# Minibinder variants against a Thermus scotoductus NAD(P)-binding domain-containing protein

Target sequence: MLGLIGLGRMGLSMAKRWRARSLPVVGYDPDLEAQARARKEGIRVASSLADLAGQLTSPKTFWLMVPAGAVDSVLEGLAPYLSPEDLVVDGGNSFYRESQRRGEALAQKGVGFVDVGVSGFPG

Starting binder: PDLEIRRIERDGQTRYEIVSTDPDDPFYFVVVFYSPLSRDRALDILEPLFPRRGVSIEELYERLLR

Computed backbone of the complex, before any changes:
Amino acid sequence: MLGLIGLGRMGLSMAKRWRARSLPVVGYDPDLEAQARARKEGIRVASSLADLAGQLTSPKTFWLMVPAGAVDSVLEGLAPYLSPEDLVVDGGNSFYRESQRRGEALAQKGVGFVDVGVSGFPG
Amino acid sequence: PDLEIRRIERDGQTRYEIVSTDPDDPFYFVVVFYSPLSRDRALDILEPLFPRRGVSIEELYERLLR
């Protein structure tokens, strides 16, 4: 079960791809219209980050599909729910020095950090 | 195979470029690791990217993380 944070155009596209491949995903986005669009496409949507984290089995994987400028805010909101062996995947186009900083900070908590750049998704 | 993997050295980082050559599913991923991962956790990241491409996920892990 993957936790997907960010249900904009790219996030929703990725969630639909995963669902079509029978990969279990739960999404979250603070934007209620984004939530409604994702639910219309059959994507399971959590009501909060706490609810999202509660639906995942440990060790948890959080896949971020948010703008680069929002990544630190999302990480702050996730901090209470991050445990050793959890993973955070940044699917945005973050600058590498920011990714290094985030990775070092998360490593101090035993949490993995990975950048994934995604392009050319059909849809 | 429907996937190609390229290693790219850029700004002192090692990046892996993973490219679909399947015309029905044209995508690519660039993956950069910033922290050590257990084998099982690395496979959990890779499985969503390559569930059916004829490339073993374990073999892909060995190519990307060794």
């Amino acid at each position: 079960m993957l936790g997907l944070i960010g249900l904009g155009r790219m996030g929703l596209s990725m969630a639909k791809r995963w669902r079509a491949r029978s990969l279990p995903v739960v999404g979250y986005d603070p934007d209620l219209e984004a939530q409604a669009r994702a639910r219309k496409e059959g994507i399971r949507v959590a009501s909060s980050l706490a609810d999202l984290a509660g639906q995942l089995t440990s060790p948890k994987t959080f896949w971020l599909m948010v703008p680069a400028g929002a990544v630190d805010s999302v990480l702050e909101g996730l901090a209470p729910y991050l445990s050793p062996e959890d993973l955070v995947v940044d699917g945005g186009n973050s600058f590498y020095r920011e990714s290094q900083r985030r990775g070092e900070a998360l490593a101090q908590k035993g949490v993995g950090f990975v950048d994934v750049g995604v392009s050319g998704f059909p849809g | 195979p429907d996937l190609e993997i390229r290693r790219i050295e850029r700004d002192g980082q090692t990046r892996y470029e993973i490219v679909s050559t399947d015309p029905d599913d044209p995508f690519y991923f660039v993956v950069v690791f910033y922290s050590p991962l257990s084998r099982d956790r690395a496979l959990d990241i890779l499985e969503p990217l390559f569930p059916r491409r004829g490339v073993s996920i374990e073999e892909l892990y060995e190519r990307l993380l060794r």

All structures and binding effects here were computed rather than measured, and may be mistaken.

## The third strand and its surroundings

The first variant combined p.Val31Tyr and p.Arg41Tyr in the binder. Val31, in the third strand, had touched target Val116, while Arg41, in the helix, had hydrogen-bonded to target Thr61 and the Lys60 and Glu85 backbones. In predicted binding, this was a step backward from the starting design. No reliable pose emerged, but tyrosine probably could not reproduce arginine's spread of hydrogen bonds.

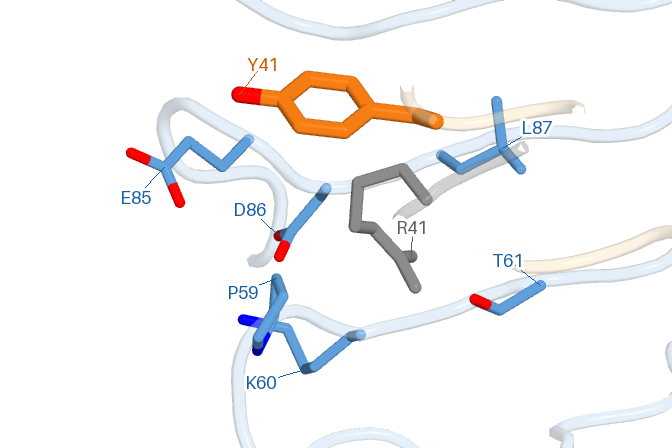
The p.Arg41Tyr change (old side chain gray, new orange) near target Lys60, Thr61 and Glu85 (blue). Here and below, any dashes link polar atoms that lie close in one sampled model; the discussion ignores those that don't recur across predictions.

The changes p.Phe27Ile and p.Ile45Asp replaced a loop residue touching target Arg17 and Phe121 and a helix residue touching target Leu87 and Val114. Predicted binding went down. The pose was uncertain, though a carboxylate would plausibly suit those nonpolar neighbors of position 45 poorly.

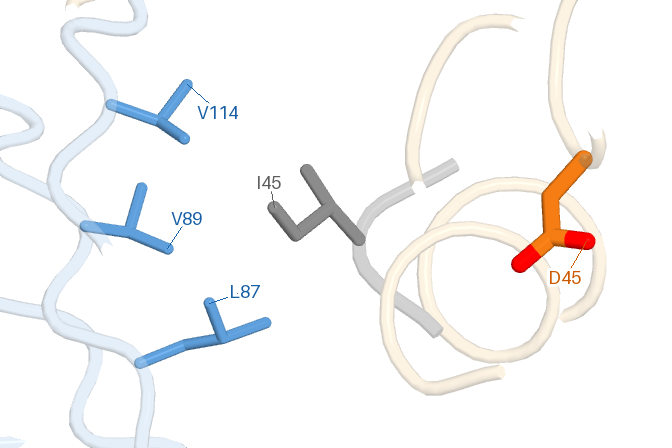
The p.Ile45Asp change, overlaid on the earlier pose, near target Leu87 and Val114.

Next, p.Val31Asn altered the contact with target Val116, and p.Arg53Trp replaced a loop residue with no lasting partner. Modelled affinity slipped. The binder could not be placed confidently, and asparagine may have been too polar beside Val116.

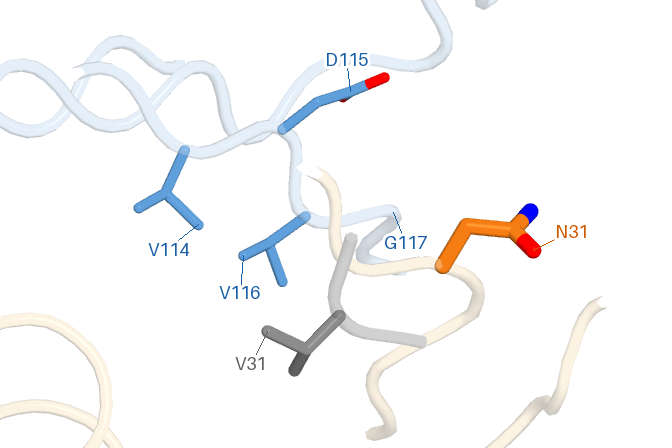
The p.Val31Asn change near target Val116.

Another variant paired p.Tyr28Glu with p.Leu46Met. Tyr28 had rested on target Ser119 and shared a backbone hydrogen bond with it, while Leu46, in the helix, had no stable contact. According to the structural model, the pair greatly increased binding, and the variant became the current lead. Glu28 kept the backbone bond, Met46 reached target Trp63 and Val116, and binder Ile45 traded target Leu87 and Val114 for Leu2. Flexible methionine may have filled unused nonpolar space, although neither change was tested alone.

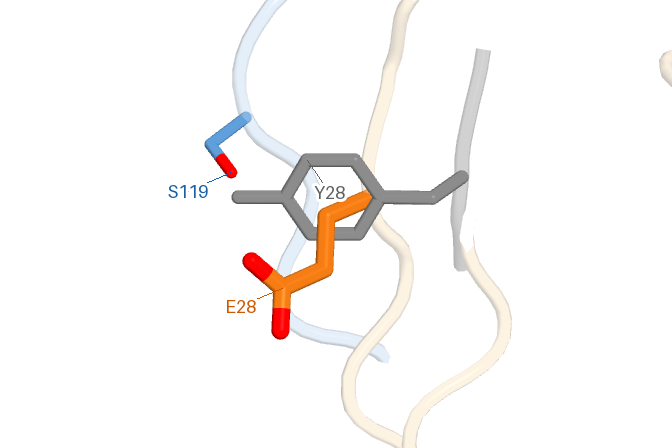
The p.Tyr28Glu change beside target Ser119.

## The helix and nearby loops

The changes p.Asp25Glu and p.Leu49Phe altered a salt bridge to target Arg17 and a helix residue nestled among target Met14, Arg17, Trp18 and Phe121. The complex was predicted to be much looser than with the current lead. Glu25 lost the bridge and Phe49 no longer touched Phe121, suggesting that length and shape mattered even when charge or hydrophobicity was conserved.

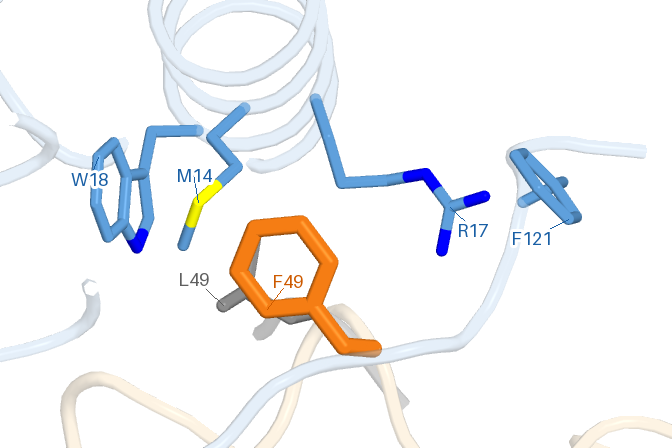
The p.Leu49Phe change among target Met14, Arg17, Trp18 and Phe121.

Next came p.Phe27His and p.Ala42Asp, where Phe27 had touched target Gly120 and Phe121, and Ala42 target Val114. In computed binding, this was a long step backward. No dependable pose was found, but both changes plausibly put polar groups against nonpolar surface.

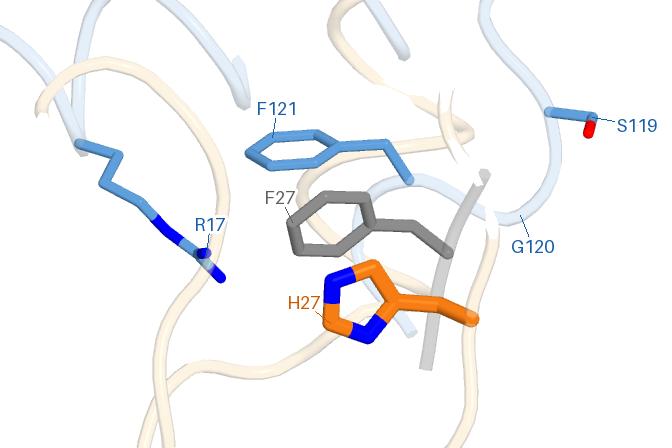
The p.Phe27His change, overlaid on the earlier pose, near target Gly120 and Phe121.

The pair p.Leu49Trp and p.Phe50Trp enlarged the leucine beside target Met14 and Trp18 and the loop residue whose backbone bonded to target Arg21. Predicted binding went down sharply. The placement was unresolved, but tryptophan, like phenylalanine, may have been too bulky at position 49.

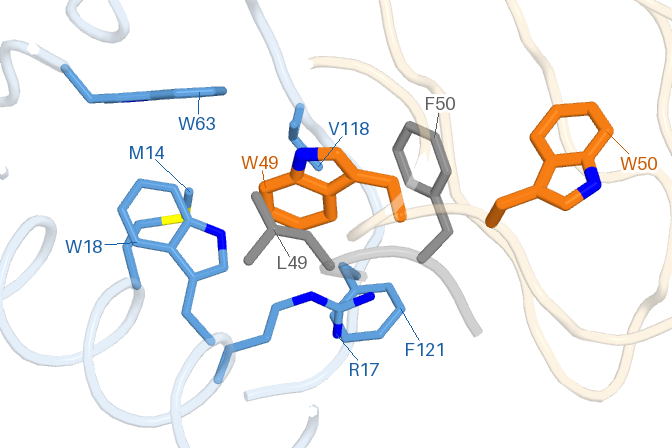
The p.Leu49Trp and p.Phe50Trp changes near target Met14, Arg17 and Trp18.

## The third strand and the loop after it

One variant carried p.Val31Leu and p.Arg52Trp. Val31 had touched target Val116, and Arg52 had lain against the like-charged target Arg21. Expected affinity fell steeply. Leu31 still touched Val116, binder Phe29 lost that contact, and Trp52 found no lasting partner. Removing the apparent repulsion may have cost useful packing, or leucine may have suited the strand less well than branched valine.

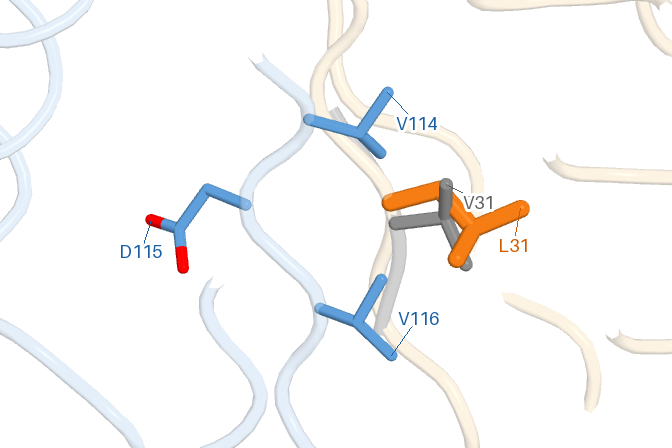
The p.Val31Leu change beside target Val116.

The changes p.Tyr34Gln and p.Ser38Ala lay in the following loop. Tyr34 had touched target Ser99, Gln100 and Phe113, while Ser38 only grazed the surface around target Leu87. According to the model, the pair increased binding, and this variant became the current lead. Gln34 kept the backbone bond to Phe113 and hydrogen-bonded to target Asp115, and Ala38 settled against Leu87. Binder Gln13 gained target Gln100, and binder Leu37 gained target Ala107 and Gly110. The smaller side chains perhaps let the loop sit closer.

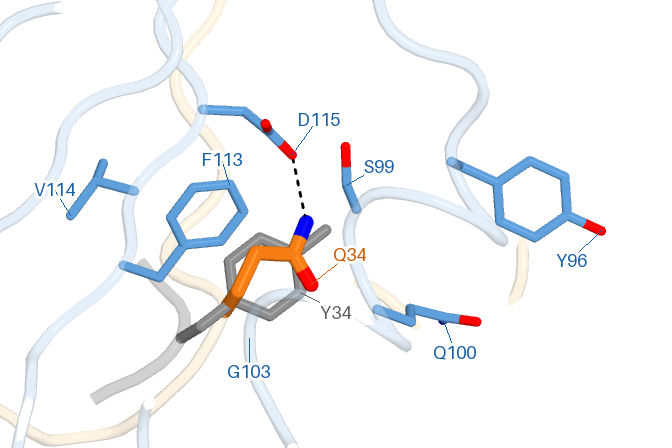
The p.Tyr34Gln change near target Ser99, Phe113 and Asp115.

## The aromatic contacts and the strand pairing

The next variant combined p.Val32His and p.Ile45Leu. Val32 had paired through its backbone with target Asp115, and Ile45 now touched target Leu2, Trp18 and Trp63. The complex was likely much looser than with the current lead. His32 retained the pairing, but Leu45 lost its packing on Trp18 and binder Gln34 lost its backbone bond to target Phe113. Either change could have been responsible.

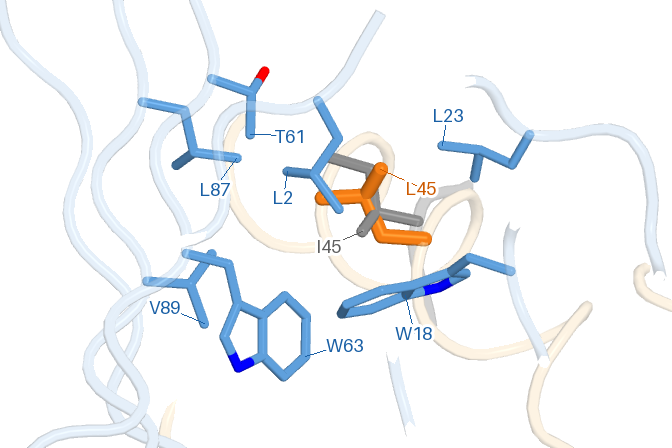
The p.Ile45Leu change among target Leu2, Trp18 and Trp63.

The same p.Val32His, opposite target Asp115, was combined with p.Phe27Leu, which replaced a ring resting on target Phe121. For predicted binding, this was a major step backward. Leu27 only brushed Phe121, and binder Gln34 lost target Ser99. Leucine probably offered less surface than the flat ring.

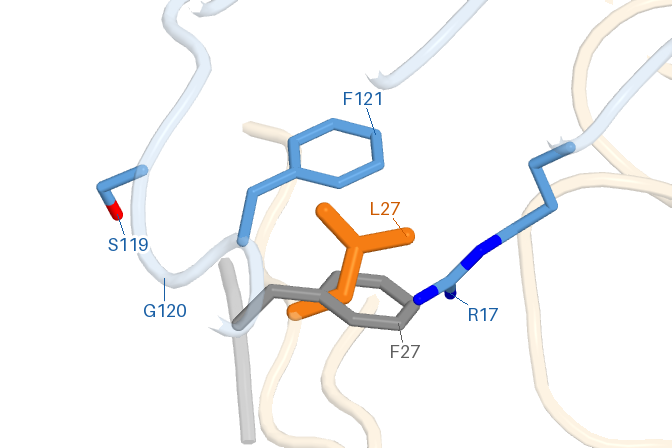
The p.Phe27Leu change near target Phe121.

Then p.Val32His accompanied p.Phe29Met, in a strand residue that had spanned target Val116, Val118 and Phe121. Computed binding went down. His32 added a hydrogen bond to target Asp115, but Met29 lost Phe121 and binder Met46 lost Val116. The new bond apparently did not offset the thinner packing.

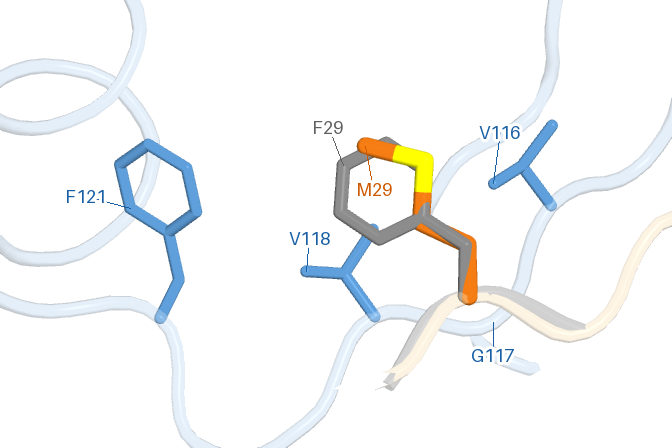
The p.Phe29Met change near target Val116, Val118 and Phe121.

Together, p.Phe27Leu and p.Phe29Met removed both binder rings touching target Phe121. Modelled affinity slipped. Leu27 still reached Phe121, but Met29 held only target Val116, again suggesting that methionine covered this patch less fully.

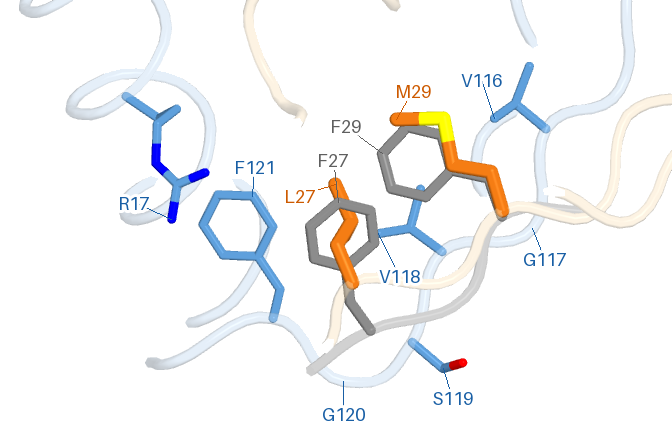
The p.Phe27Leu and p.Phe29Met changes near target Val116, Val118 and Phe121.

The changes p.Phe29Thr and p.Ile45Tyr shrank the residue over target Val116, Val118 and Phe121 and enlarged the one against target Leu2, Trp18 and Trp63. According to the model, they greatly decreased binding. With no trustworthy pose, lost coverage at 29 and crowding at 45 remained conjectures.

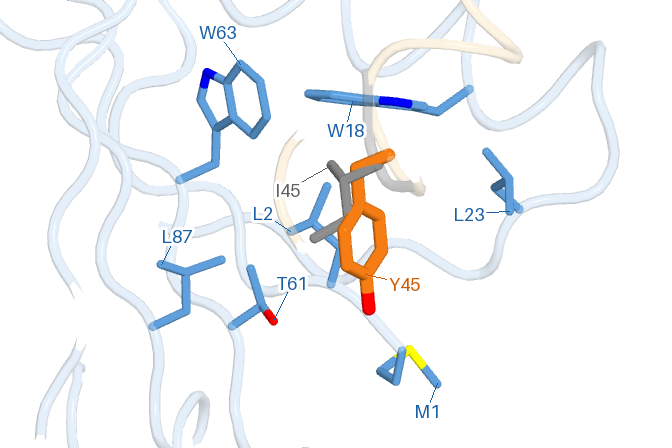
The p.Ile45Tyr change near target Leu2, Trp18 and Trp63.

Another variant joined p.Phe27Leu, facing target Phe121, with p.Val31Ala, facing target Val116. The predicted complex was far looser than with the current lead. Leu27 kept its contact, but Ala31 scarcely reached Val116, and binder Gln34 lost its hydrogen bond to target Asp115. Alanine was probably too short.

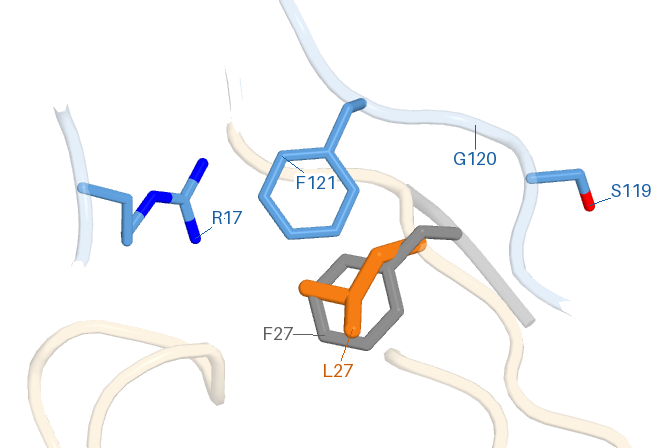
The p.Phe27Leu change beside target Gly120 and Phe121.

Next, p.Phe27Leu and p.Ile45Leu altered the contacts with target Phe121 and with target Leu2, Trp18 and Trp63. In expected binding, this was a large step backward. Leu27 retained Phe121, while Leu45 again lost its packing on Trp18, suggesting that isoleucine's branching fitted better.

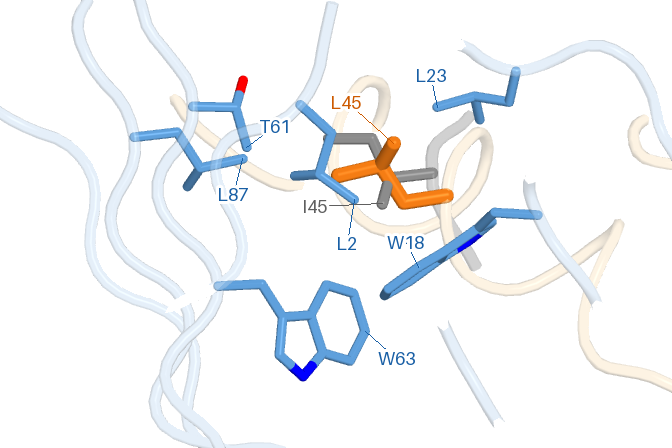
The p.Ile45Leu change near target Leu2, Trp18 and Trp63.

## The ends of the paired strand

The changes p.Glu28Tyr and p.Gln34Tyr restored the original tyrosines. Glu28 had backbone-bonded to target Ser119, and Gln34 had contacted target Ser99, Phe113 and Asp115. Predicted binding went down markedly. The rings regained Ser119 and target Gln100, but the Asp115 bond disappeared and binder Leu37 lost target Ala107 and Gly110. Because Met46 and Ala38 remained, at least one of Glu28 and Gln34 evidently mattered in its own right.

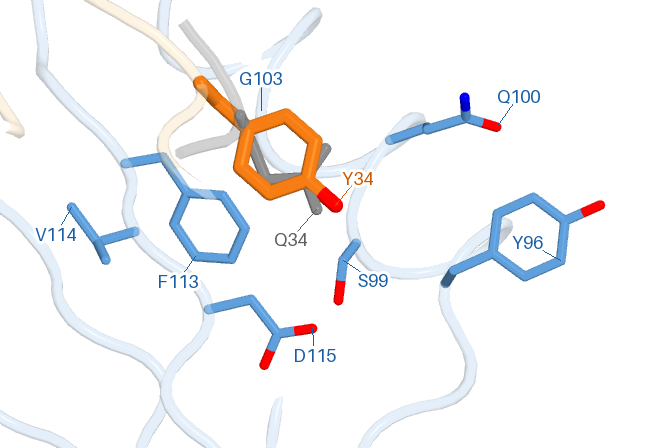
The p.Gln34Tyr change near target Ser99, Gln100, Phe113 and Asp115.

## The whole interface

The best design carried p.Tyr28Glu, p.Tyr34Gln, p.Ser38Ala and p.Leu46Met. It had a confidently modelled interface and far better predicted binding than the start.

Final binder: PDLEIRRIERDGQTRYEIVSTDPDDPFEFVVVFQSPLARDRALDIMEPLFPRRGVSIEELYERLLR

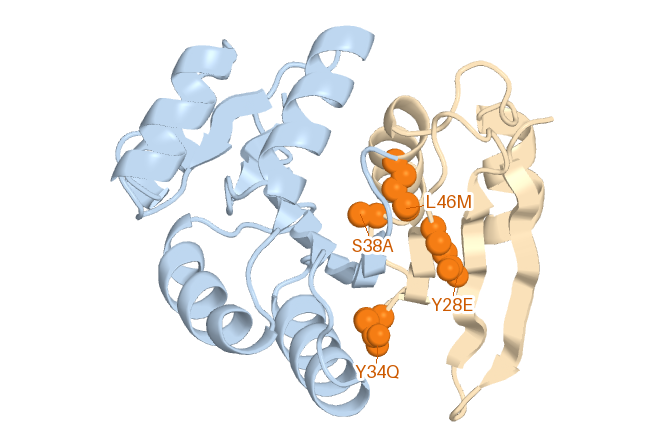
The final complex, with the target pale blue, the binder pale orange and the changed side chains as orange spheres.

The predictions favored a binder whose residues 28, 30, 32 and 34 paired through their backbones with target Ser119, Gly117, Asp115 and Phe113. Glutamate at 28 and glutamine at 34 were jointly preferred to tyrosines. Nonpolar packing came from phenylalanines at 27 and 29 near target Phe121, valine at 31 on target Val116, and alanine at 38 on target Leu87. In the helix, Ile45, Met46 and Leu49 covered the patch around target Trp18 and Trp63. Binder Asp25 and Arg41 supplied polar anchors to target Arg17 and Thr61.

Since changes came in pairs, individual preferences remained inferences. The predictions argued against aspartate at 42 or 45, aromatic bulk at 41, 45 or 49, histidine at 32, and loss of the phenylalanine at 27 or 29. Even conservative swaps at 25, 31 and 45 appeared only in variants predicted to bind less well.